# A nanobody against TusA, swap by swap

A histidine on a helix, with hydrophobic and acidic side chains for neighbours, marked the site that this nanobody addressed on the sulfurtransferase TusA from Rhodobacterales. All structures and effects described here came from computer predictions of the interface, and none was measured.

Target sequence: MKDIVDARGLMCPLPVLKLGKVMRGVPVGTVVTLWADDPIAVIDIPHFCVEAGHRLVSQTDDGAHQIYVIERVTK

Starting nanobody: QLQLVESGGGLVQAGGSLRLSCTASGSVYTMGWFRQGPGKEREFVASIEWSSGKAYYVDSVKGRFTISRDNAKNTLYLQMNSLKSEDTAVYYCAAISGYNRRSGVHWGKGTRVTVSS

In silico complex, binder last:
Amino acid sequence: MKDIVDARGLMCPLPVLKLGKVMRGVPVGTVVTLWADDPIAVIDIPHFCVEAGHRLVSQTDDGAHQIYVIERVTK
Amino acid sequence: QLQLVESGGGLVQAGGSLRLSCTASGSVYTMGWFRQGPGKEREFVASIEWSSGKAYYVDSVKGRFTISRDNAKNTLYLQMNSLKSEDTAVYYCAAISGYNRRSGVHWGKGTRVTVSS
Repeated sequence: MKDIVDARGLMCPLPVLKLGKVMRGVPVGTVVTLWADDPIAVIDIPHFCVEAGHRLVSQTDDGAHQIYVIERVTK
Repeated sequence: QLQLVESGGGLVQAGGSLRLSCTASGSVYTMGWFRQGPGKEREFVASIEWSSGKAYYVDSVKGRFTISRDNAKNTLYLQMNSLKSEDTAVYYCAAISGYNRRSGVHWGKGTRVTVSS
């Protein structure tokens, strides 16, 4: 079950805030995909994942925007 | 203007180790490492908050890579152990400026790491 959080067009901290709201609403073990295009998000998202207890499974950029795959691993 | 100079790349056999360095020309808020393998998209590897020293890793490198910094030298390090062929990539240093976070992410030119089997 893949949930896509589209944060393209948002400037930091908004992508982190949007992701955080979604992650608080999903069960542990849920994998969420985030899309973003603010250059600052490439550092802010990994930092948020560690502080919130989420696993950053992957972070890539396909030339159009950034793609983050994140798993909720703690409450 | 913040400048980043990487070094430490090279050719290494699988199971071996390398240490990458990146020296910043000015104040940094955070720094990190990204990599781009052959035919692949650029991906996050690790980052560190400059003041606290708190480190962050993508899952695939946990336990093998260690990011650290030396405040006195304004230098970021990446210790890469137990290297695998899939670690072959150009490794890029990235930083956010200490006082102009809105200037975006500053990138180095990259240093090539090749892991042979």

Numbering runs sequentially along each chain, without an antibody scheme. Residues belong to the nanobody unless marked as the target's.

At the start, Ser47 hydrogen-bonded to that histidine, target His47, while Tyr56 lay across target His47, Val50 and Glu51. Thr30, Phe34, Ile96 and Val105 covered a hydrophobic patch of target Ile40, Val42 and Ile43. Each mutant was built on the best design so far, called the baseline, and compared with it.

## E49Q + V105A

The mutant E49Q + V105A was a poorer predicted binder than the starting design. Glu49 had only grazed target His47, whereas Val105 had rested on target Val42. Shortening valine may have cost hydrophobic contact, but the mutant could not be placed reliably, and neither swap could be blamed alone.

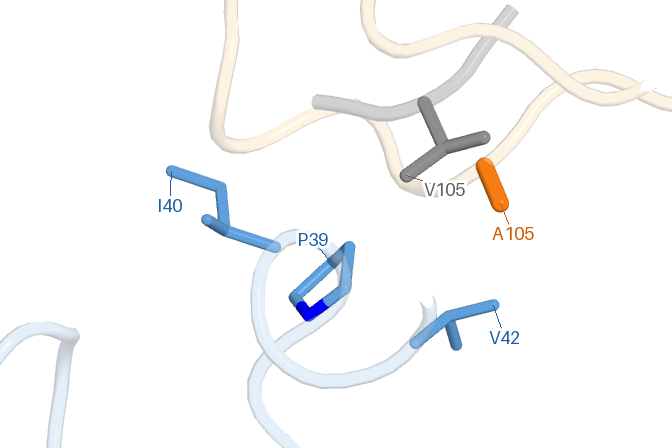
V105A near target Pro39, Ile40 and Val42, with the old side chain gray, the new one orange and target residues blue. Throughout, dashed lines are the polar contacts of just the one model drawn; only those that persist from model to model count as bonds in the text.

## E49R + K54Q

With E49R + K54Q, the nanobody was expected to be a much weaker binder. Glu49 and Lys54 had made marginal contact with target His47 and Glu51, respectively. The swaps reversed one charge and removed another, but the resulting complex was too uncertain to explain the loss.

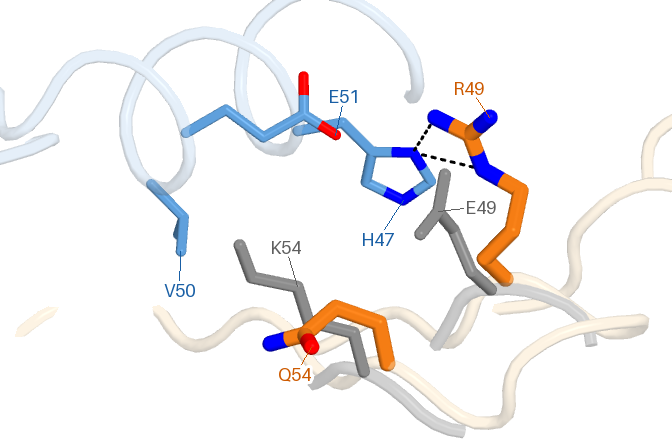
E49R + K54Q beside target His47, Val50 and Glu51.

## S47Q + R102M

S47Q + R102M was computed to be strongly unfavorable, leaving the starting design as the baseline. Ser47 had supplied a hydrogen bond to target His47, and Arg102 had leaned on target Met11. Glutamine can also hydrogen-bond but may have been too long here. Without a dependable structure, that remained a guess.

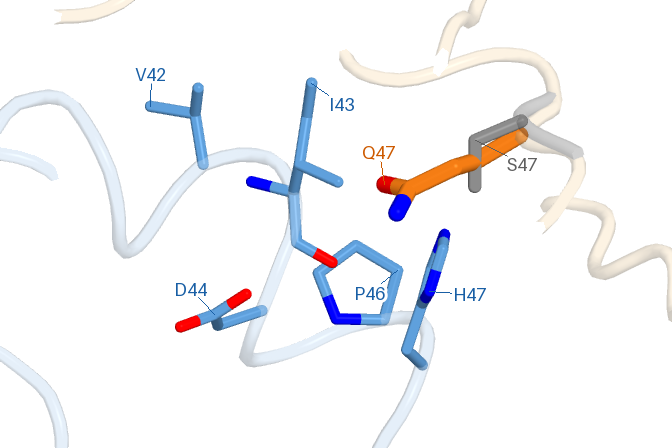
S47Q laid onto the earlier design's pose, with target Ile43, Pro46 and His47.

## Y56P

The single swap Y56P gave a better predicted binder and became the baseline. Proline kept tyrosine's contacts with target His47 and Val50 but exchanged target Glu51 for target Pro46. Its compact, nonpolar ring plausibly suited this stretch of helix surface. Elsewhere, Arg101 gained a salt bridge to target Asp44, so part of the benefit may have been indirect.

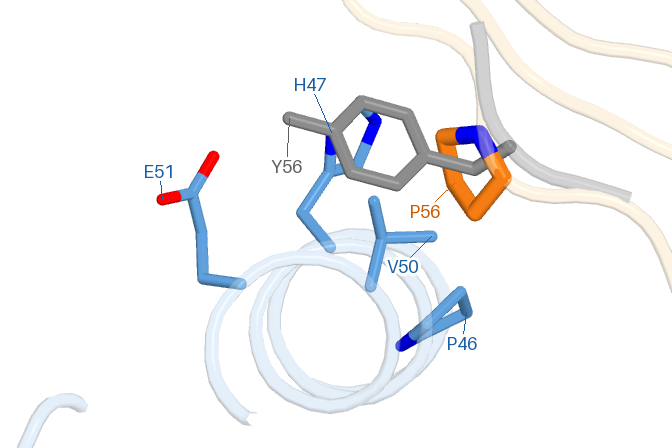
Y56P against target Pro46, His47, Val50 and Glu51.

## I96R + G104Y

I96R + G104Y was computed to be roughly neutral and was not kept. Arg96 retained isoleucine's contact with target Ile40, left target Ile43 and formed a salt bridge with target Asp44. Meanwhile Arg101 lost its bridge to the same aspartate, and Val105 left target Pro39, its partner in the baseline. One arginine seemed simply to have taken over from another. Tyr104, despite its bulk, only brushed target Ile40, as glycine had.

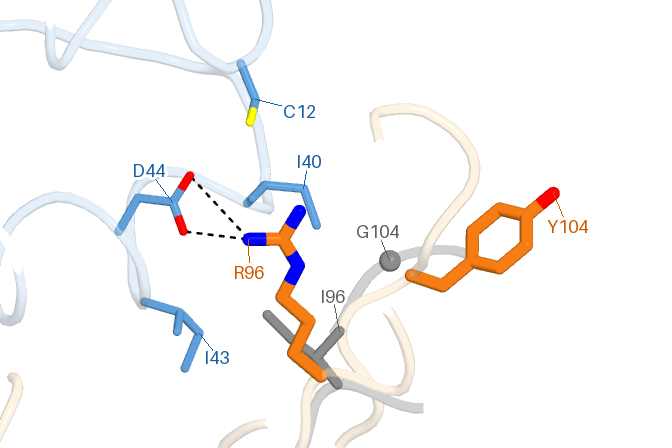
I96R + G104Y with target Cys12, Ile40, Ile43 and Asp44.

## E49K + P56Y

Combining E49K with the reversion P56Y made a poorer predicted binder, so Pro56 stayed. Locally the contacts looked attractive: Lys49 met target His47, Tyr56 hydrogen-bonded to target Glu51, and Arg102 regained target Met11. However, backbone hydrogen bonds from Phe44 to target Gln59 and from Asp59 to target Leu56 disappeared, as did the Arg101 salt bridge. Those losses may have outweighed the gains.

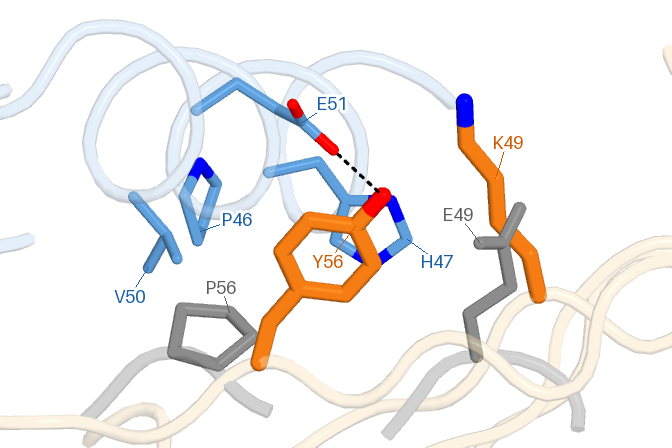
E49K + P56Y near target Pro46, His47, Val50 and Glu51.

## S47K + G104F

The S47K + G104F mutant was expected to be a far weaker binder, and its position on the target was unresolved. Ser47 had bonded to target His47, while Gly104 had scarcely reached target Ile40. Because an aromatic residue at 104 had been tolerated in another pairing, suspicion fell on the long lysine, although this mutant did not isolate it.

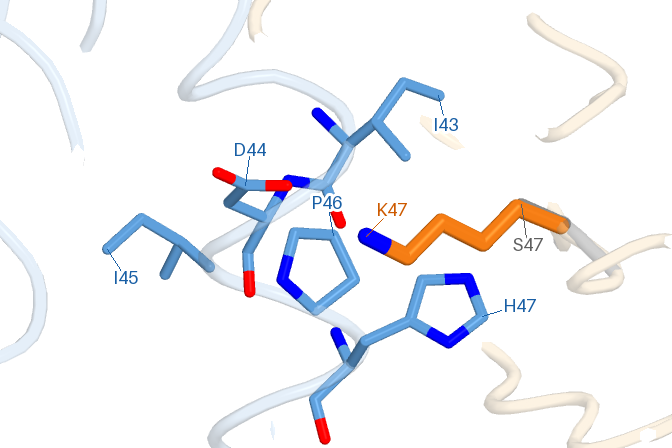
S47K superimposed on the earlier design's pose, beside target Ile43, Asp44, Pro46 and His47.

## K54Q + V105L

K54Q + V105L was computed to be favorable, and both swaps joined the baseline. Lys54, which by then had a salt bridge to target Glu51, gave way to a glutamine that hydrogen-bonded to target His47 and lay against both it and target Val50. The longer Leu105 reached target Val42 and Ile43 instead of target Pro39. Either the new polar contact or better hydrophobic coverage could have compensated for losing the salt bridges of Lys54 and Arg101.

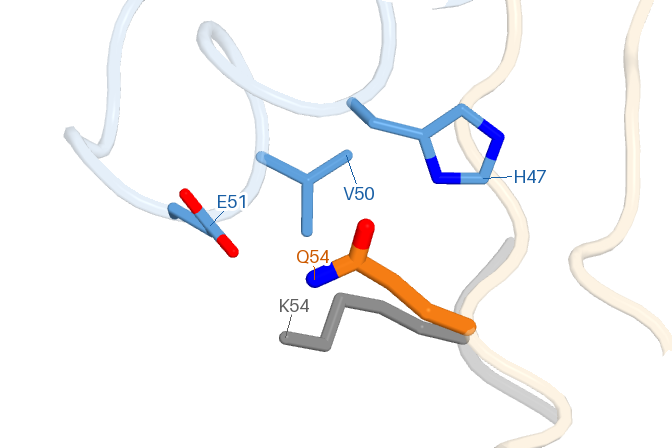
K54Q alongside target His47, Val50 and Glu51.

## S47G + P56L

A much poorer predicted binder came from S47G + P56L, and no trustworthy arrangement of the complex emerged. Glycine removed the serine side chain that had faced target His47, and leucine replaced the ring seated on target Pro46, His47 and Val50. Either change might have disrupted the fit, and neither was kept.

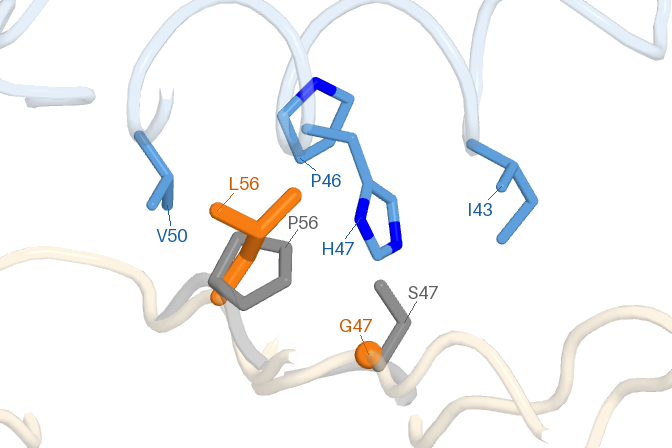
S47G + P56L laid onto the earlier design's pose, with target Ile43, Pro46, His47 and Val50.

## T30D + E49R

With T30D + E49R, the nanobody was expected to be a much stronger binder, and this became the baseline. Arg49 settled against target His47, which glutamate had hardly reached. Asp30 kept threonine's contact with target Ile43, although it placed a negative charge near target Asp44. Elsewhere, Phe34 gained target Ile43 and Arg101 recovered its bridge to target Asp44. Gln54 shifted its packing from target His47 to target Glu51 while keeping its hydrogen bond.

Arg49 and Gln54 had fared badly together in the starting design, so their value apparently depended on the surrounding swaps.

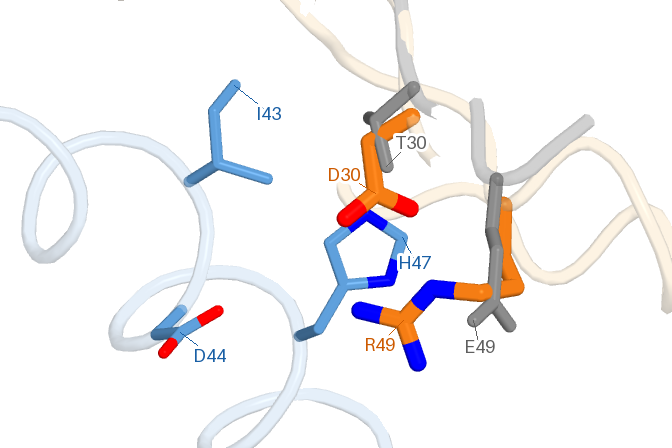
T30D + E49R near target Ile43, Asp44 and His47.

## R102Y + L105I

R102Y + L105I was computed to be unfavorable and was dropped. In the baseline, Arg102 formed a salt bridge with target Asp38 and rested on target Ile40, whereas tyrosine found no lasting partner. Ile105 contacted target Pro39 in place of leucine's target Val42. Both the lost charge pair and the altered branching could have contributed.

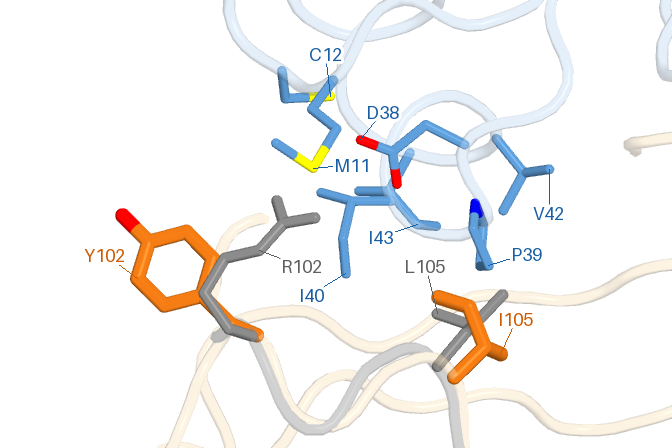
R102Y + L105I among target Asp38, Pro39, Ile40 and Val42.

## R49T + R102I

The mutant R49T + R102I was a far poorer predicted binder. Thr49 still touched target His47, but Ile102 preserved neither of arginine's contacts with target Asp38 and Ile40. Gln54 also lost its hydrogen bond to target His47 and its contact with target Glu51, and the Arg101 bridge broke. Removing both arginines seemed to loosen a wider polar network, and the baseline retained them.

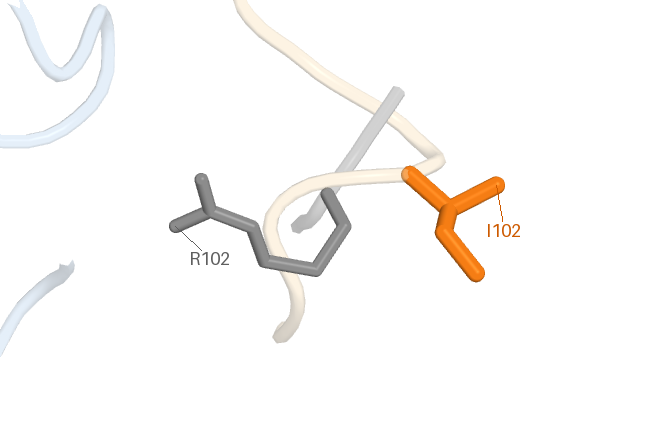
R102I with the old binder laid onto the new pose and no target residue close enough to be drawn.

## R49K

On its own, R49K was computed to be strongly unfavorable, so Arg49 stayed. Lysine preserved the positive charge and the contact with target His47. However, Phe34 lost target Ile43, and Gln54 moved its packing from target Glu51 back to target His47. Charge alone was evidently insufficient. Arginine's flat guanidinium group may have fitted the histidine ring in a way that also positioned its neighbours.

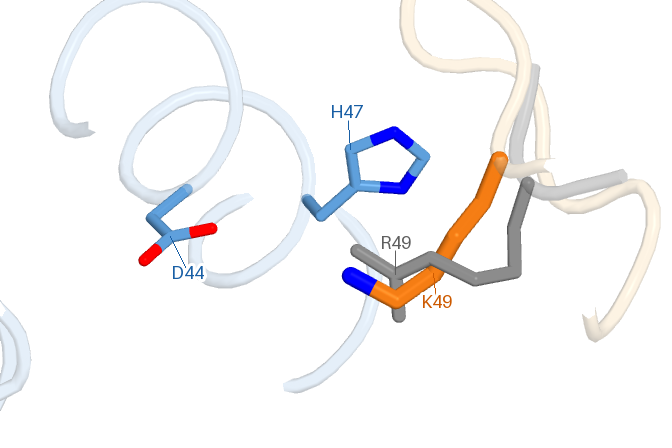
R49K beside target Asp44 and His47.

## S47H

S47H was expected to yield a much weaker binder and was discarded. The new histidine leaned on target Ile43 instead of hydrogen-bonding to target His47. Phe34 lost target Ile43, and Arg42 lost a backbone hydrogen bond to target Asp61. Although Asp30 no longer sat close to target Asp44, the bulky ring had probably pushed the surfaces out of register.

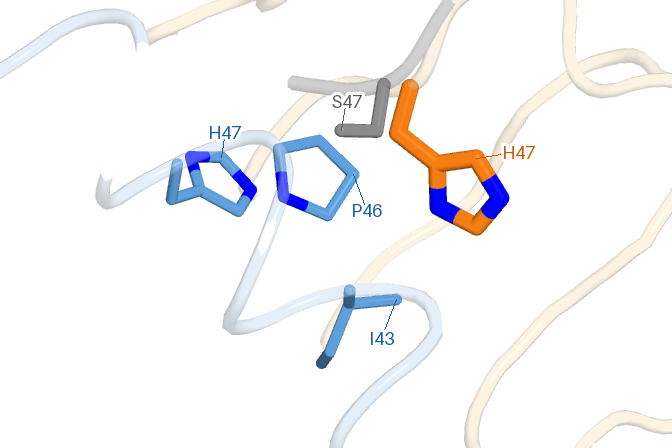
S47H with target Ile43, Pro46 and His47.

## D30K

The charge reversal D30K produced a poorer predicted binder, leaving Asp30 in place. Lysine kept target Ile43, added target His47 and replaced an apparent repulsion with a salt bridge to target Asp44. These local contacts did not explain the result. One possible cause lay with Arg49, which left target His47 for a salt bridge with target Glu51, perhaps displaced by the lysine.

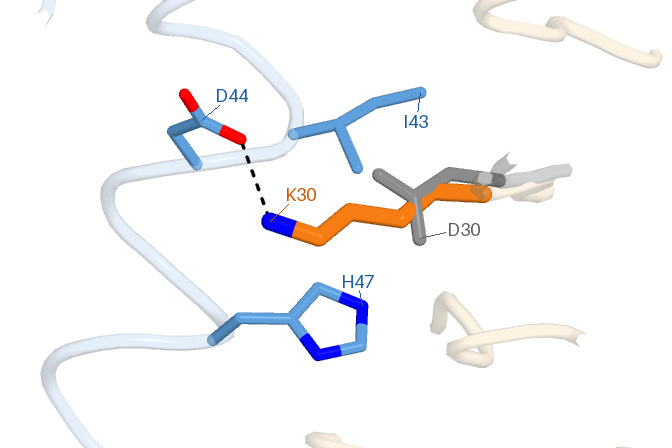
D30K near target Ile43, Asp44 and His47.

## Q54S + L105V

Shortening two side chains with Q54S + L105V was computed to be unfavorable, and the baseline held. Ser54 only skimmed target His47 and Val50, without glutamine's hydrogen bond or its contact with target Glu51. Val105 sat on target Pro39 and Ile40 rather than target Val42. Reach plausibly mattered at one or both positions.

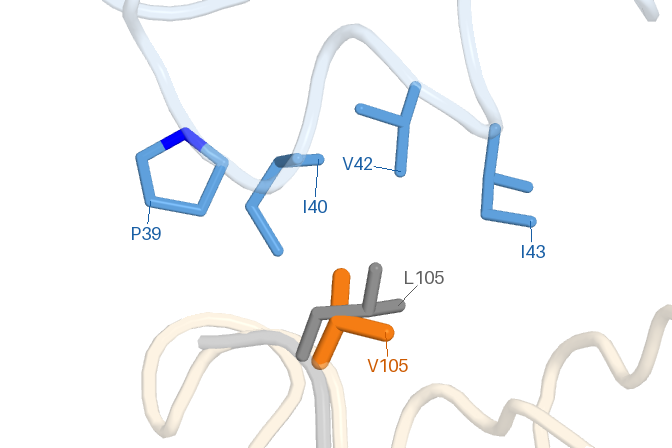
L105V against target Pro39, Ile40, Val42 and Ile43.

## S47K + R49K

S47K + R49K was expected to be a far weaker binder and was not adopted. Both original residues had engaged target His47, and the double lysine mutant could not be positioned with confidence. R49K alone had already been very costly, so the share due to S47K was unknown.

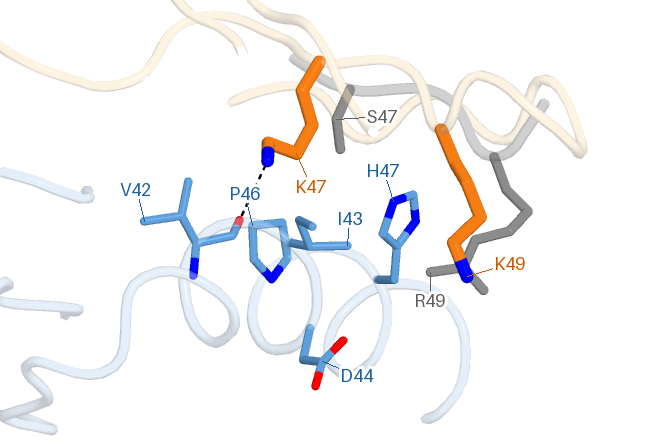
S47K + R49K beside target Ile43, Asp44, Pro46 and His47.

## What TusA wanted from a binder

The best design carried T30D + E49R + K54Q + Y56P + V105L. It was a far better predicted binder than the start, with a confidently modelled interface.

Final nanobody: QLQLVESGGGLVQAGGSLRLSCTASGSVYDMGWFRQGPGKEREFVASIRWSSGQAPYVDSVKGRFTISRDNAKNTLYLQMNSLKSEDTAVYYCAAISGYNRRSGLHWGKGTRVTVSS

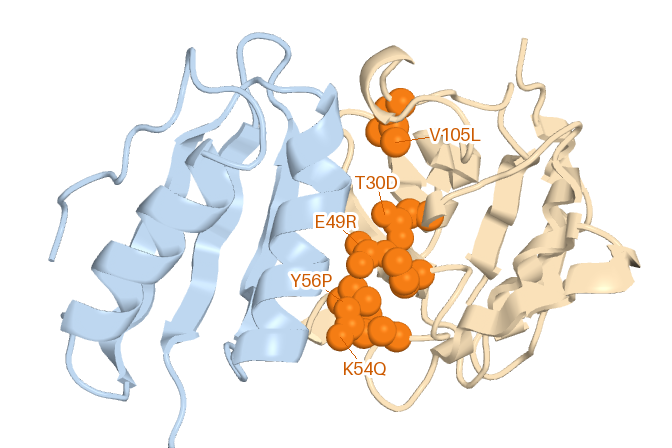
The whole final complex, with the target pale blue, the nanobody pale orange and side chains that differ from the start as orange spheres.

The predictions favored surrounding target His47 with a small hydrogen-bonding serine at 47, arginine at 49, a long polar glutamine at 54 and compact proline at 56. Single swaps supported Ser47, Arg49 and Pro56, whereas Gln54 was only ever changed in pairs.

They also favored hydrophobic cover for target Val42 and Ile43, supplied by Phe34, Ile96 and Leu105, with Arg101 and Arg102 pairing with target Asp44 and Asp38, respectively. Along the target's strand, Arg42, Phe44 and Asp59 provided backbone hydrogen bonds that seemed worth preserving.

The predictions disfavored every mutant that replaced Ser47 or Arg102, as well as lysine in place of Arg49. At position 30 they preferred aspartate to lysine despite the nearby target Asp44, suggesting that a new salt bridge was not worth disturbing the arrangement around target His47.